Computed variants of a two-helix minibinder against a Burkholderiaceae chorismate mutase

The surface covered by the binder is a long, mostly helical face of chorismate mutase from Burkholderiaceae. Greasy side chains run along its middle, and charged residues and a flexible N-terminal stretch lie around them. The binder is a 64-residue minibinder that lays two helices, joined by a loop, across this face. Structures and binding outcomes alike are a prediction model's reasonable guesses; nothing here was measured.

Target sequence: MPSPNEIHDNLDDRDRKLLADALGALLRERSCALQIASDVAAVKGERGPTVTDFGLPDILRLSRMLSQSEERVLDQSSSNFRADVPI
Starting design: SEKEAIIKLQPILMMLKKTYEKLKRGAEEKSNEKVKKILRDLEESQKEQIERISKILKEAIEES

In silico complex, binder last:
């Protein structure tokens, strides 16, 4: 398995940001979809879908691999998993 | 109610489709083989999720 430094050395900042943004969007979209699908199942008295059905564990694993760069711990402004939704 | 779920599912389906197109375009444009493989895997997964949400929406409409 490649080390985090090898992964970082093989990815430029643009590619890493693209992947991080894509994984963040997927995580948000699939979490919303899971919640709504679970609500539908609950209304019907059925067992709801699982996090695995929506691929959430795989998304989180990829996000973790991507953020294992030692040099990217400097600032917290470059990588956000926070939704931009006011409550 | 199921009608409220249908209303909520439609915008989610639109967002999934937009992300699918972004993943597809990203995979086509990248030269880094590792990045391309990740994007193509995500594209395939996104296609499956679009099918899943479409099925839930179809079933909710049919239970009118």
């Amino acid at each position: 398995m490649p080390s985090p430094n090898e992964i970082h050395d093989n990815l430029d900042d643009r590619d890493r940001k693209l992947l991080a943004d894509a994984l963040g969007a997927l995580l948000r979209e699939r979490s919303c979809a899971l919640q709504i699908a679970s609500d539908v199942a609950a209304v019907k008295g059925e067992r709801g879908p699982t996090v695995t059905d929506f691929g959430l564990p795989d998304i989180l694993r990829l996000s973790r691999m991507l953020s294992q760069s030692e040099e990217r711990v400097l600032d917290q402004s470059s990588s956000n998993f926070r939704a931009d939704v006011p409550i | 109610s199921e009608k409220e779920a249908i209303i909520k599912l439609q915008p989610i389906l639109m967002m999934l489709k937009k992300t699918y197109e972004k993943l597809k375009r990203g995979a086509e444009e990248k030269s880094n083989e590792k990045v391309k493989k990740i994007l193509r895997d995500l594209e395939e997964s996104q296609k499956e999720q679009i099918e899943r949400i479409s099925k839930i929406l179809k079933e909710a409409i049919e239970e009118s």

In the starting model, binder Leu9 and Ile12 on helix 1 lay against target Ile36, with Ile12 also touching target Ala33. Further along, Met15, Leu16 and Thr19 met target Glu29. Lys30 in the loop formed a salt bridge with target Asp15. On helix 2, Leu42 sat on target Leu23 and Leu26, Ser45 and Gln46 hydrogen-bonded to target Arg30, and Gln49, Arg52 and Ile53 gathered around target Phe54. Each variant below was compared with the incumbent, the best design up to that point.

The first variant, Leu9Tyr+Ile12Thr, altered two helix 1 positions and was predicted to bind worse. Contact was not lost: Tyr9 touched target Val40 as well as Ile36, and Thr12 reached target Cys32, Ala33 and Ile36. A likely reason is that both mutations brought a polar hydroxyl to a hydrophobic patch. The starting design remained the incumbent.

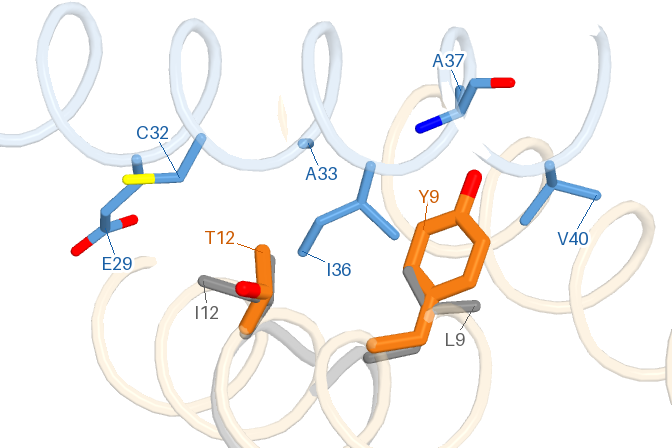
Leu9Tyr and Ile12Thr near target Ala33, Ile36 and Val40, with the old side chains in gray, the new ones in orange and the target's residues in blue. Throughout, dashed lines are the polar contacts of just the one model drawn; the text counts only contacts that most of the models share.

Met15Val+Ile53Ala changed one residue on each helix, and it too was predicted to bind worse. Val15 still rested on target Glu29, as Met15 had. Ile53 had packed against target Ala33 and Phe54, whereas Ala53 held no steady contact, so lost hydrophobic bulk there may have contributed. New contacts from binder Lys37 to target Glu6 and from binder Asp41 to target Met1 did not make up the difference.

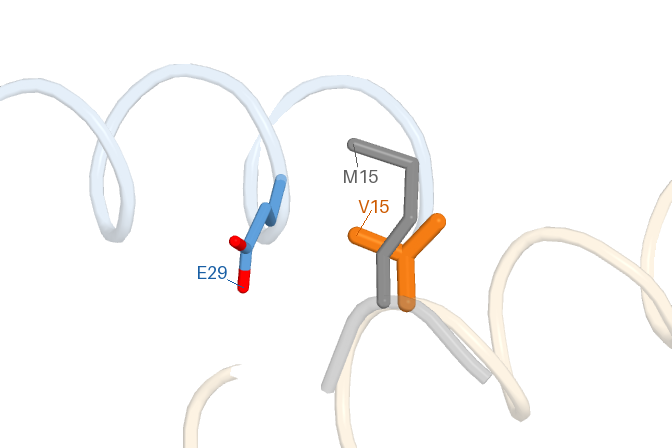
Met15Val beside target Glu29.

With Met15Arg+Ser45Ala, the variant was again predicted to bind worse than the unchanged incumbent. Arg15 packed on target Glu29, but no salt bridge appeared in the model. On helix 2, Ser45 had hydrogen-bonded to target Arg30; Ala45 has no polar side-chain group and made only marginal contact. That missing hydrogen bond is a plausible part of the cost, though the pair was not separated.

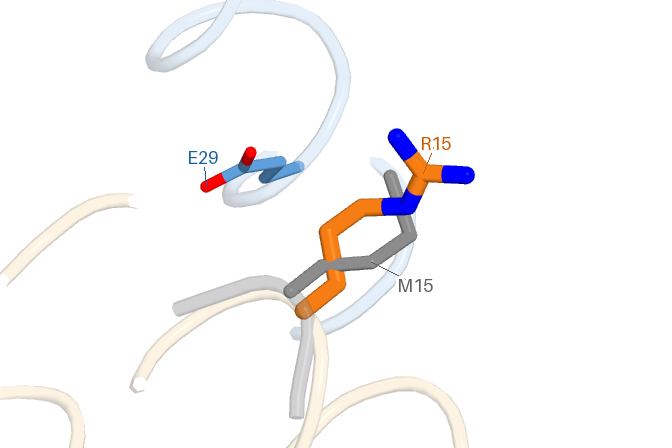
Met15Arg beside target Glu29.

Lys8Ile+Thr19Asn, both on helix 1, was predicted to bind far worse. In the incumbent, Lys8 lay along target Ile36, while Thr19 packed on target Leu26 and Glu29 and hydrogen-bonded to Glu29. The model could not place the variant on the target with any confidence, so there are no new contacts to read. Neither mutation can be singled out, and the old contacts alone do not explain so large a drop.

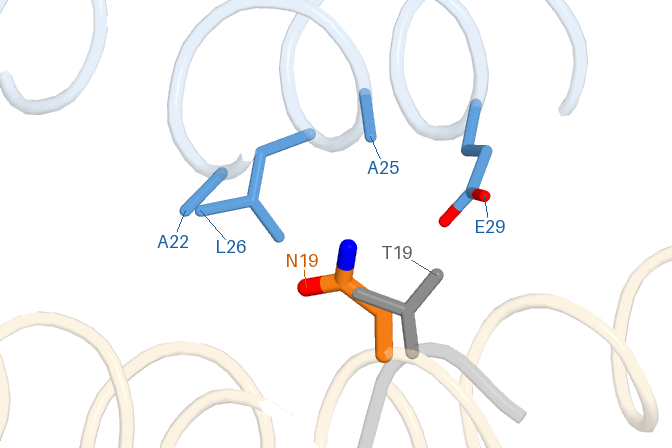
Thr19Asn near target Leu26 and Glu29.

Arg52Leu+Ile53Val replaced two neighbors on helix 2 and was predicted to bind better. Arg52 had hydrogen-bonded to the backbone of target Asp53 and packed on Asp53 and Phe54; Leu52 gave up the hydrogen bond but kept the packing. Val53 still touched target Phe54, though no longer Ala33. An uncharged, hydrophobic residue at position 52 probably suits the aromatic ring of Phe54, although the two mutations were tested only together. Both were carried forward in the new incumbent.

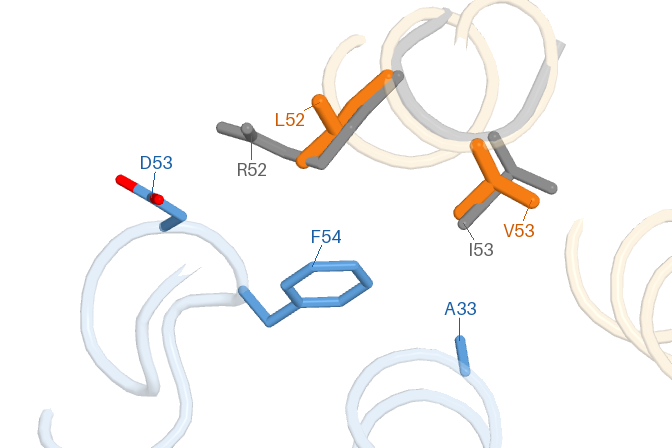
Arg52Leu and Ile53Val around target Asp53 and Phe54.

Against that incumbent, Met15Ile+Leu23Asn on helix 1 was predicted to bind far worse. Met15 had packed on target Glu29, and Leu23 had made only slight contact with target Ala22 and Leu26. Once more the model found no placement it could trust. Such light contacts at position 23 do not account for the size of the loss, and the responsible mutation remains unknown.

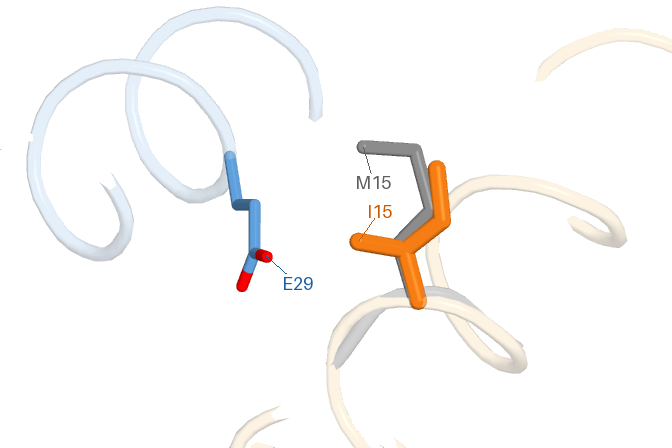
Met15Ile beside target Glu29, with the variant laid onto the earlier design's pose.

Ala5Leu+Lys30Ser was predicted to bind about as well as the incumbent, which was kept. Leu5, near the start of helix 1, packed on target Ile36, Asp39 and Val40, where Ala5 had made only slight contact. In the loop, Ser30 lost the salt bridge that Lys30 had formed with target Asp15. Binder Val35 also gained contact with target Leu19. Added hydrophobic packing may have offset the lost charge pairing.

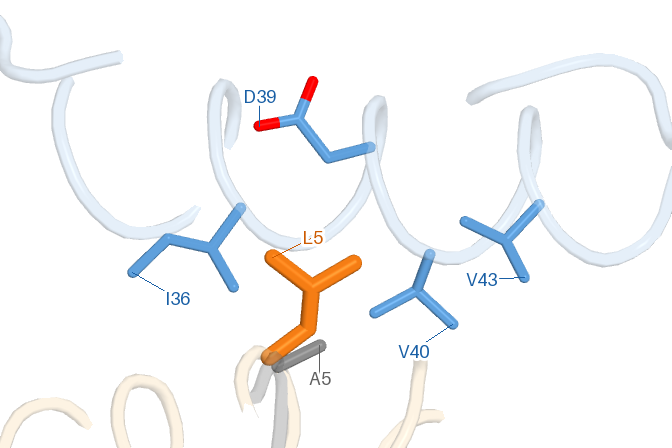
Ala5Leu near target Ile36, Asp39 and Val40.

Ile12Leu+Met15Ser also left predicted binding essentially level, and the incumbent stood. Ile12 had touched target Cys32 and Ala33; Leu12 touched Ala33 and Ile36, one hydrophobic side chain standing in for another. Ser15 exchanged Met15's packing on target Glu29 for a hydrogen bond to it, a reasonable swap beside a charged residue. Elsewhere, binder Ala5 packed on target Val40, and the backbone of binder Leu16 hydrogen-bonded to target Glu29.

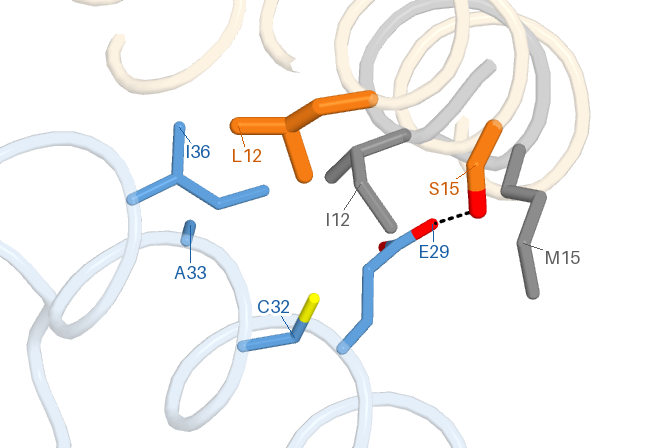
Ile12Leu and Met15Ser near target Glu29, Ala33 and Ile36.

Ala5Trp+Ser45Ile was predicted to bind worse. Trp5 packed on target Val40. Ser45 had hydrogen-bonded to target Arg30 and packed on Met1; Ile45 moved to target Leu26 and reached Arg30 only through its own backbone. Gln49 gained a hydrogen bond to target Arg30 but lost the one to the backbone of target Asp53. Losing a polar side chain beside charged Arg30 may have hurt, but the contribution of the bulky Trp5 is unresolved.

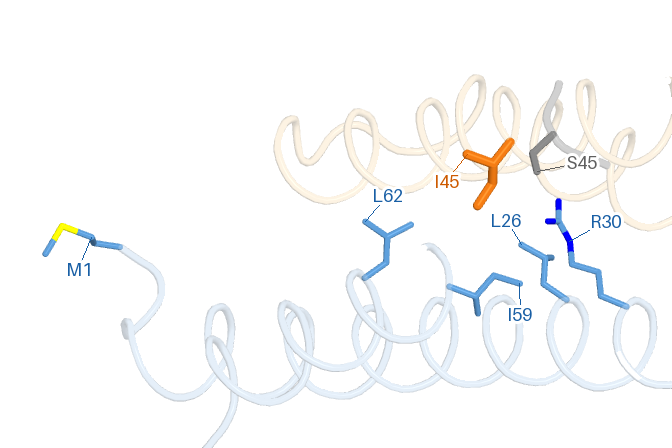
Ser45Ile near target Met1, Leu26 and Arg30.

For Leu9Ile+Asp41Arg, one mutation on each helix, the variant was likewise predicted to bind worse. Ile9 packed on target Val40 rather than Ile36, while binder Ile12 picked up Ile36. Asp41 had packed on target Met1 and Pro2 despite lying close to the like-charged Glu6; Arg41 removed that clash of charge yet held no steady contact. The lost packing at the target's N-terminus may matter more than the charge.

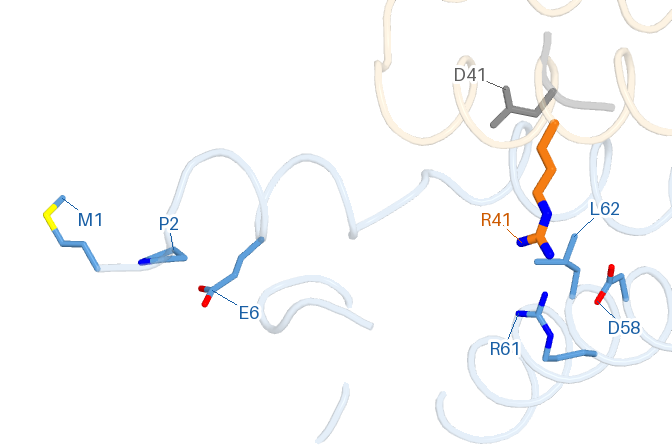
Asp41Arg near target Met1, Pro2 and Glu6.

Leu16Met+Gln49Ser, again with one mutation per helix, was predicted to bind better. Met16 packed on target Glu29 just as Leu16 had. Gln49 had hydrogen-bonded to the backbone of target Asp53; the shorter Ser49 hydrogen-bonded to target Arg30 instead and still packed on Arg30 and Phe54. Binder Leu9 gained target Ala33 as Ile12 lost it, and binder Gln46 gained Leu26. A small polar residue seems to suit the space beside Arg30, but the pair was not split. Both mutations joined Leu52 and Val53 in the new incumbent.

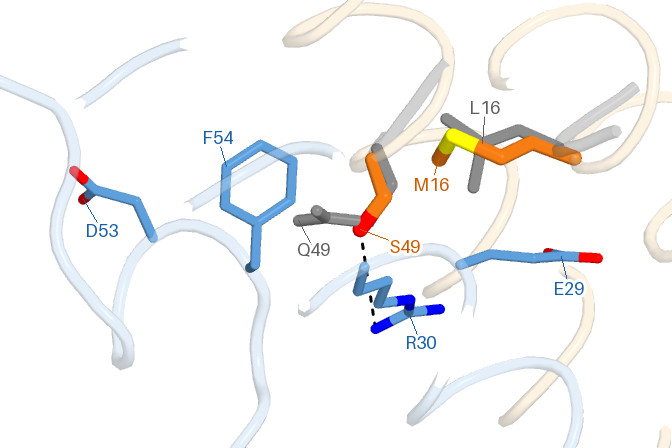
Leu16Met and Gln49Ser near target Glu29, Arg30 and Phe54.

Leu9Met+Met15Val on helix 1 was predicted to bind about equally well, so the incumbent was retained. Met9 packed on target Ile36 and Ala37, where Leu9 had touched Ala33 and Ile36, and Val15 stayed on target Glu29. Binder Ile12 gained Glu29, while Thr19 lost Leu26. Keeping position 9 hydrophobic probably helped to hold binding level.

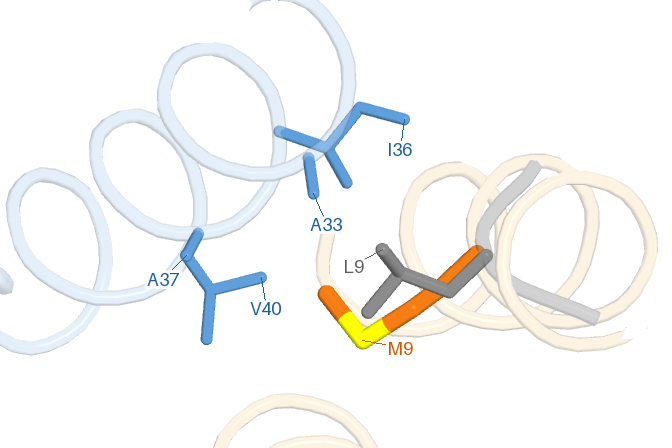
Leu9Met near target Ala33, Ile36 and Ala37.

No clear change in predicted binding came from Lys8Gln+Lys30Ile, and neither mutation was adopted. Gln8 still lay against target Ile36. Ile30 lost the salt bridge to target Asp15 but kept its packing on Leu18. Further contacts appeared from binder Leu23 to target Leu26, Val35 to Leu19 and Leu39 to Leu18. This extra hydrophobic contact may have balanced the lost charge pairing.

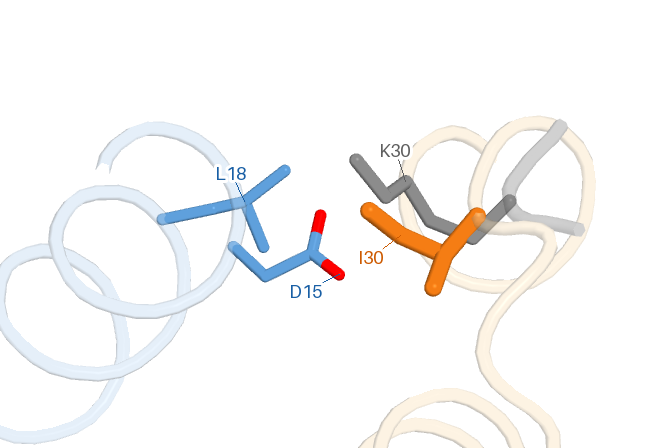
Lys30Ile near target Asp15 and Leu18.

Lys8Ser+Leu52Val was predicted to bind worse. Ser8 still touched target Ile36. Val52, smaller than Leu52, kept target Phe54 but lost Asp53, and binder Glu63 now lay near the like-charged target Glu46. Binder Leu9 lost Ala33, while Ile12 gained it and Leu23 gained Leu26. Reduced reach at position 52 is one possible cause; the shortened side chain at position 8 is another.

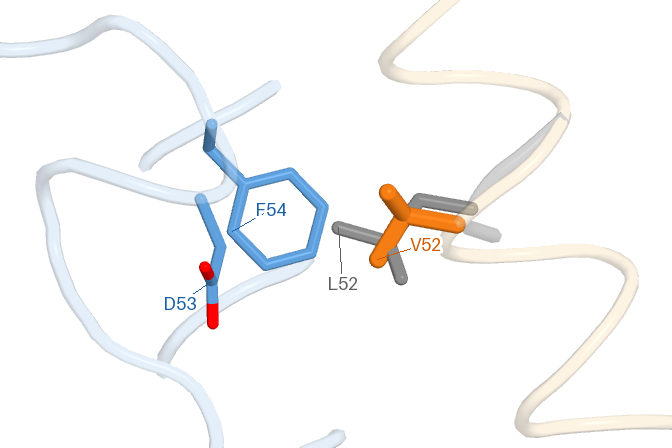
Leu52Val near target Asp53 and Phe54.

Leu9Asp+Asp41Glu was also predicted to bind worse than the incumbent. Asp9 lost both target Ala33 and Ile36, and Glu41 no longer held target Met1 and Pro2. Binder Ile12 gained Ala33 and Ile36, and Met16 gained Ala33, but Ile38 lost Glu6 and Gln46 lost Leu26. A charged residue facing a hydrophobic patch is a likely part of the problem.

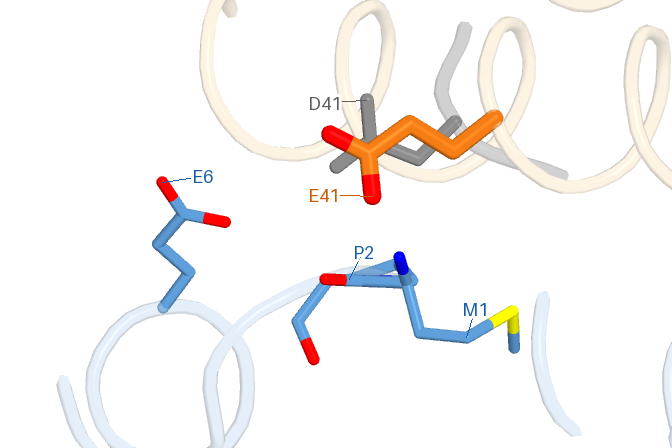
Asp41Glu near target Met1, Pro2 and Glu6.

Asp41Glu+Leu42Ala, adjacent on helix 2, was predicted to bind worse as well. Glu41 formed a salt bridge with target Arg61 and packed on Leu62, but gave up Met1 and Pro2. Ala42 made only slight contact where Leu42 had packed on target Leu23 and Leu26. Binder Ile38 lost Pro2 and Glu6, and Lys30 lost Leu18. The smaller side chain at position 42 probably left the hydrophobic surface poorly filled, a loss the new salt bridge did not offset.

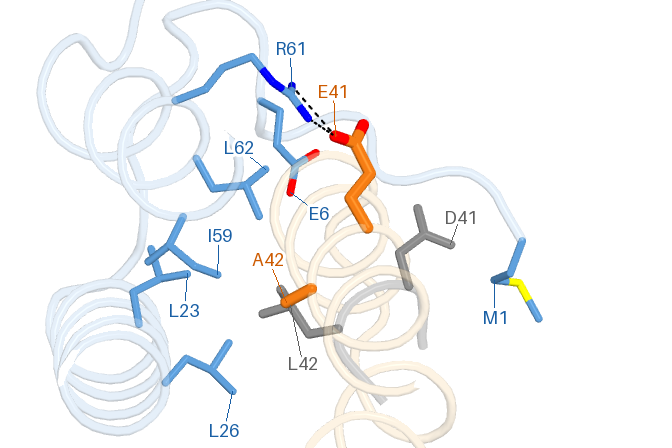
Asp41Glu and Leu42Ala near target Leu23, Leu26, Arg61 and Leu62.

The best design overall was therefore the incumbent carrying Leu16Met, Gln49Ser, Arg52Leu and Ile53Val, predicted to bind far better than the starting design.

Final design: SEKEAIIKLQPILMMMKKTYEKLKRGAEEKSNEKVKKILRDLEESQKESIELVSKILKEAIEES

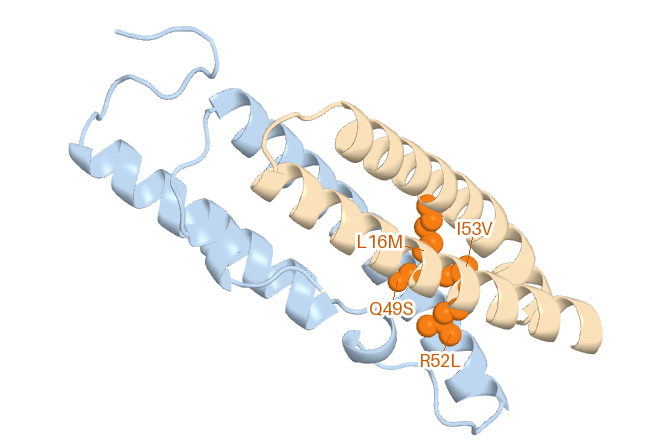
The whole final complex, with the target in pale blue, the binder in pale orange and the side chains that differ from the start shown as orange spheres.

Taken together, the predictions favor a binder that keeps hydrophobic side chains over the middle of this face. Position 9 does best with Leu or Met against target Ile36; Tyr, Ile and Asp there all came in weaker pairs. Position 12 accepts Ile or Leu, and Leu42 should stay large to cover target Leu23 and Leu26. Around target Phe54, Leu52 with Val53 is favored, while Ala53 and Val52 appeared in weaker variants. Beside target Arg30, the predictions favor small polar residues: Ser45, which neither Ala nor Ile replaced without a loss in its pair, and Ser49. Asp41 is worth keeping near target Met1 and Pro2, since Arg and Glu both accompanied losses. The salt bridge from Lys30 to target Asp15 looks dispensable, as Ser and Ile each left binding level within their pairs. Position 15 gave mixed results and supports no firm rule. Asn at positions 19 and 23 is best avoided, with the caution that each was tried only once, alongside another mutation. Because every variant carried two mutations, these preferences remain provisional until each is tested alone.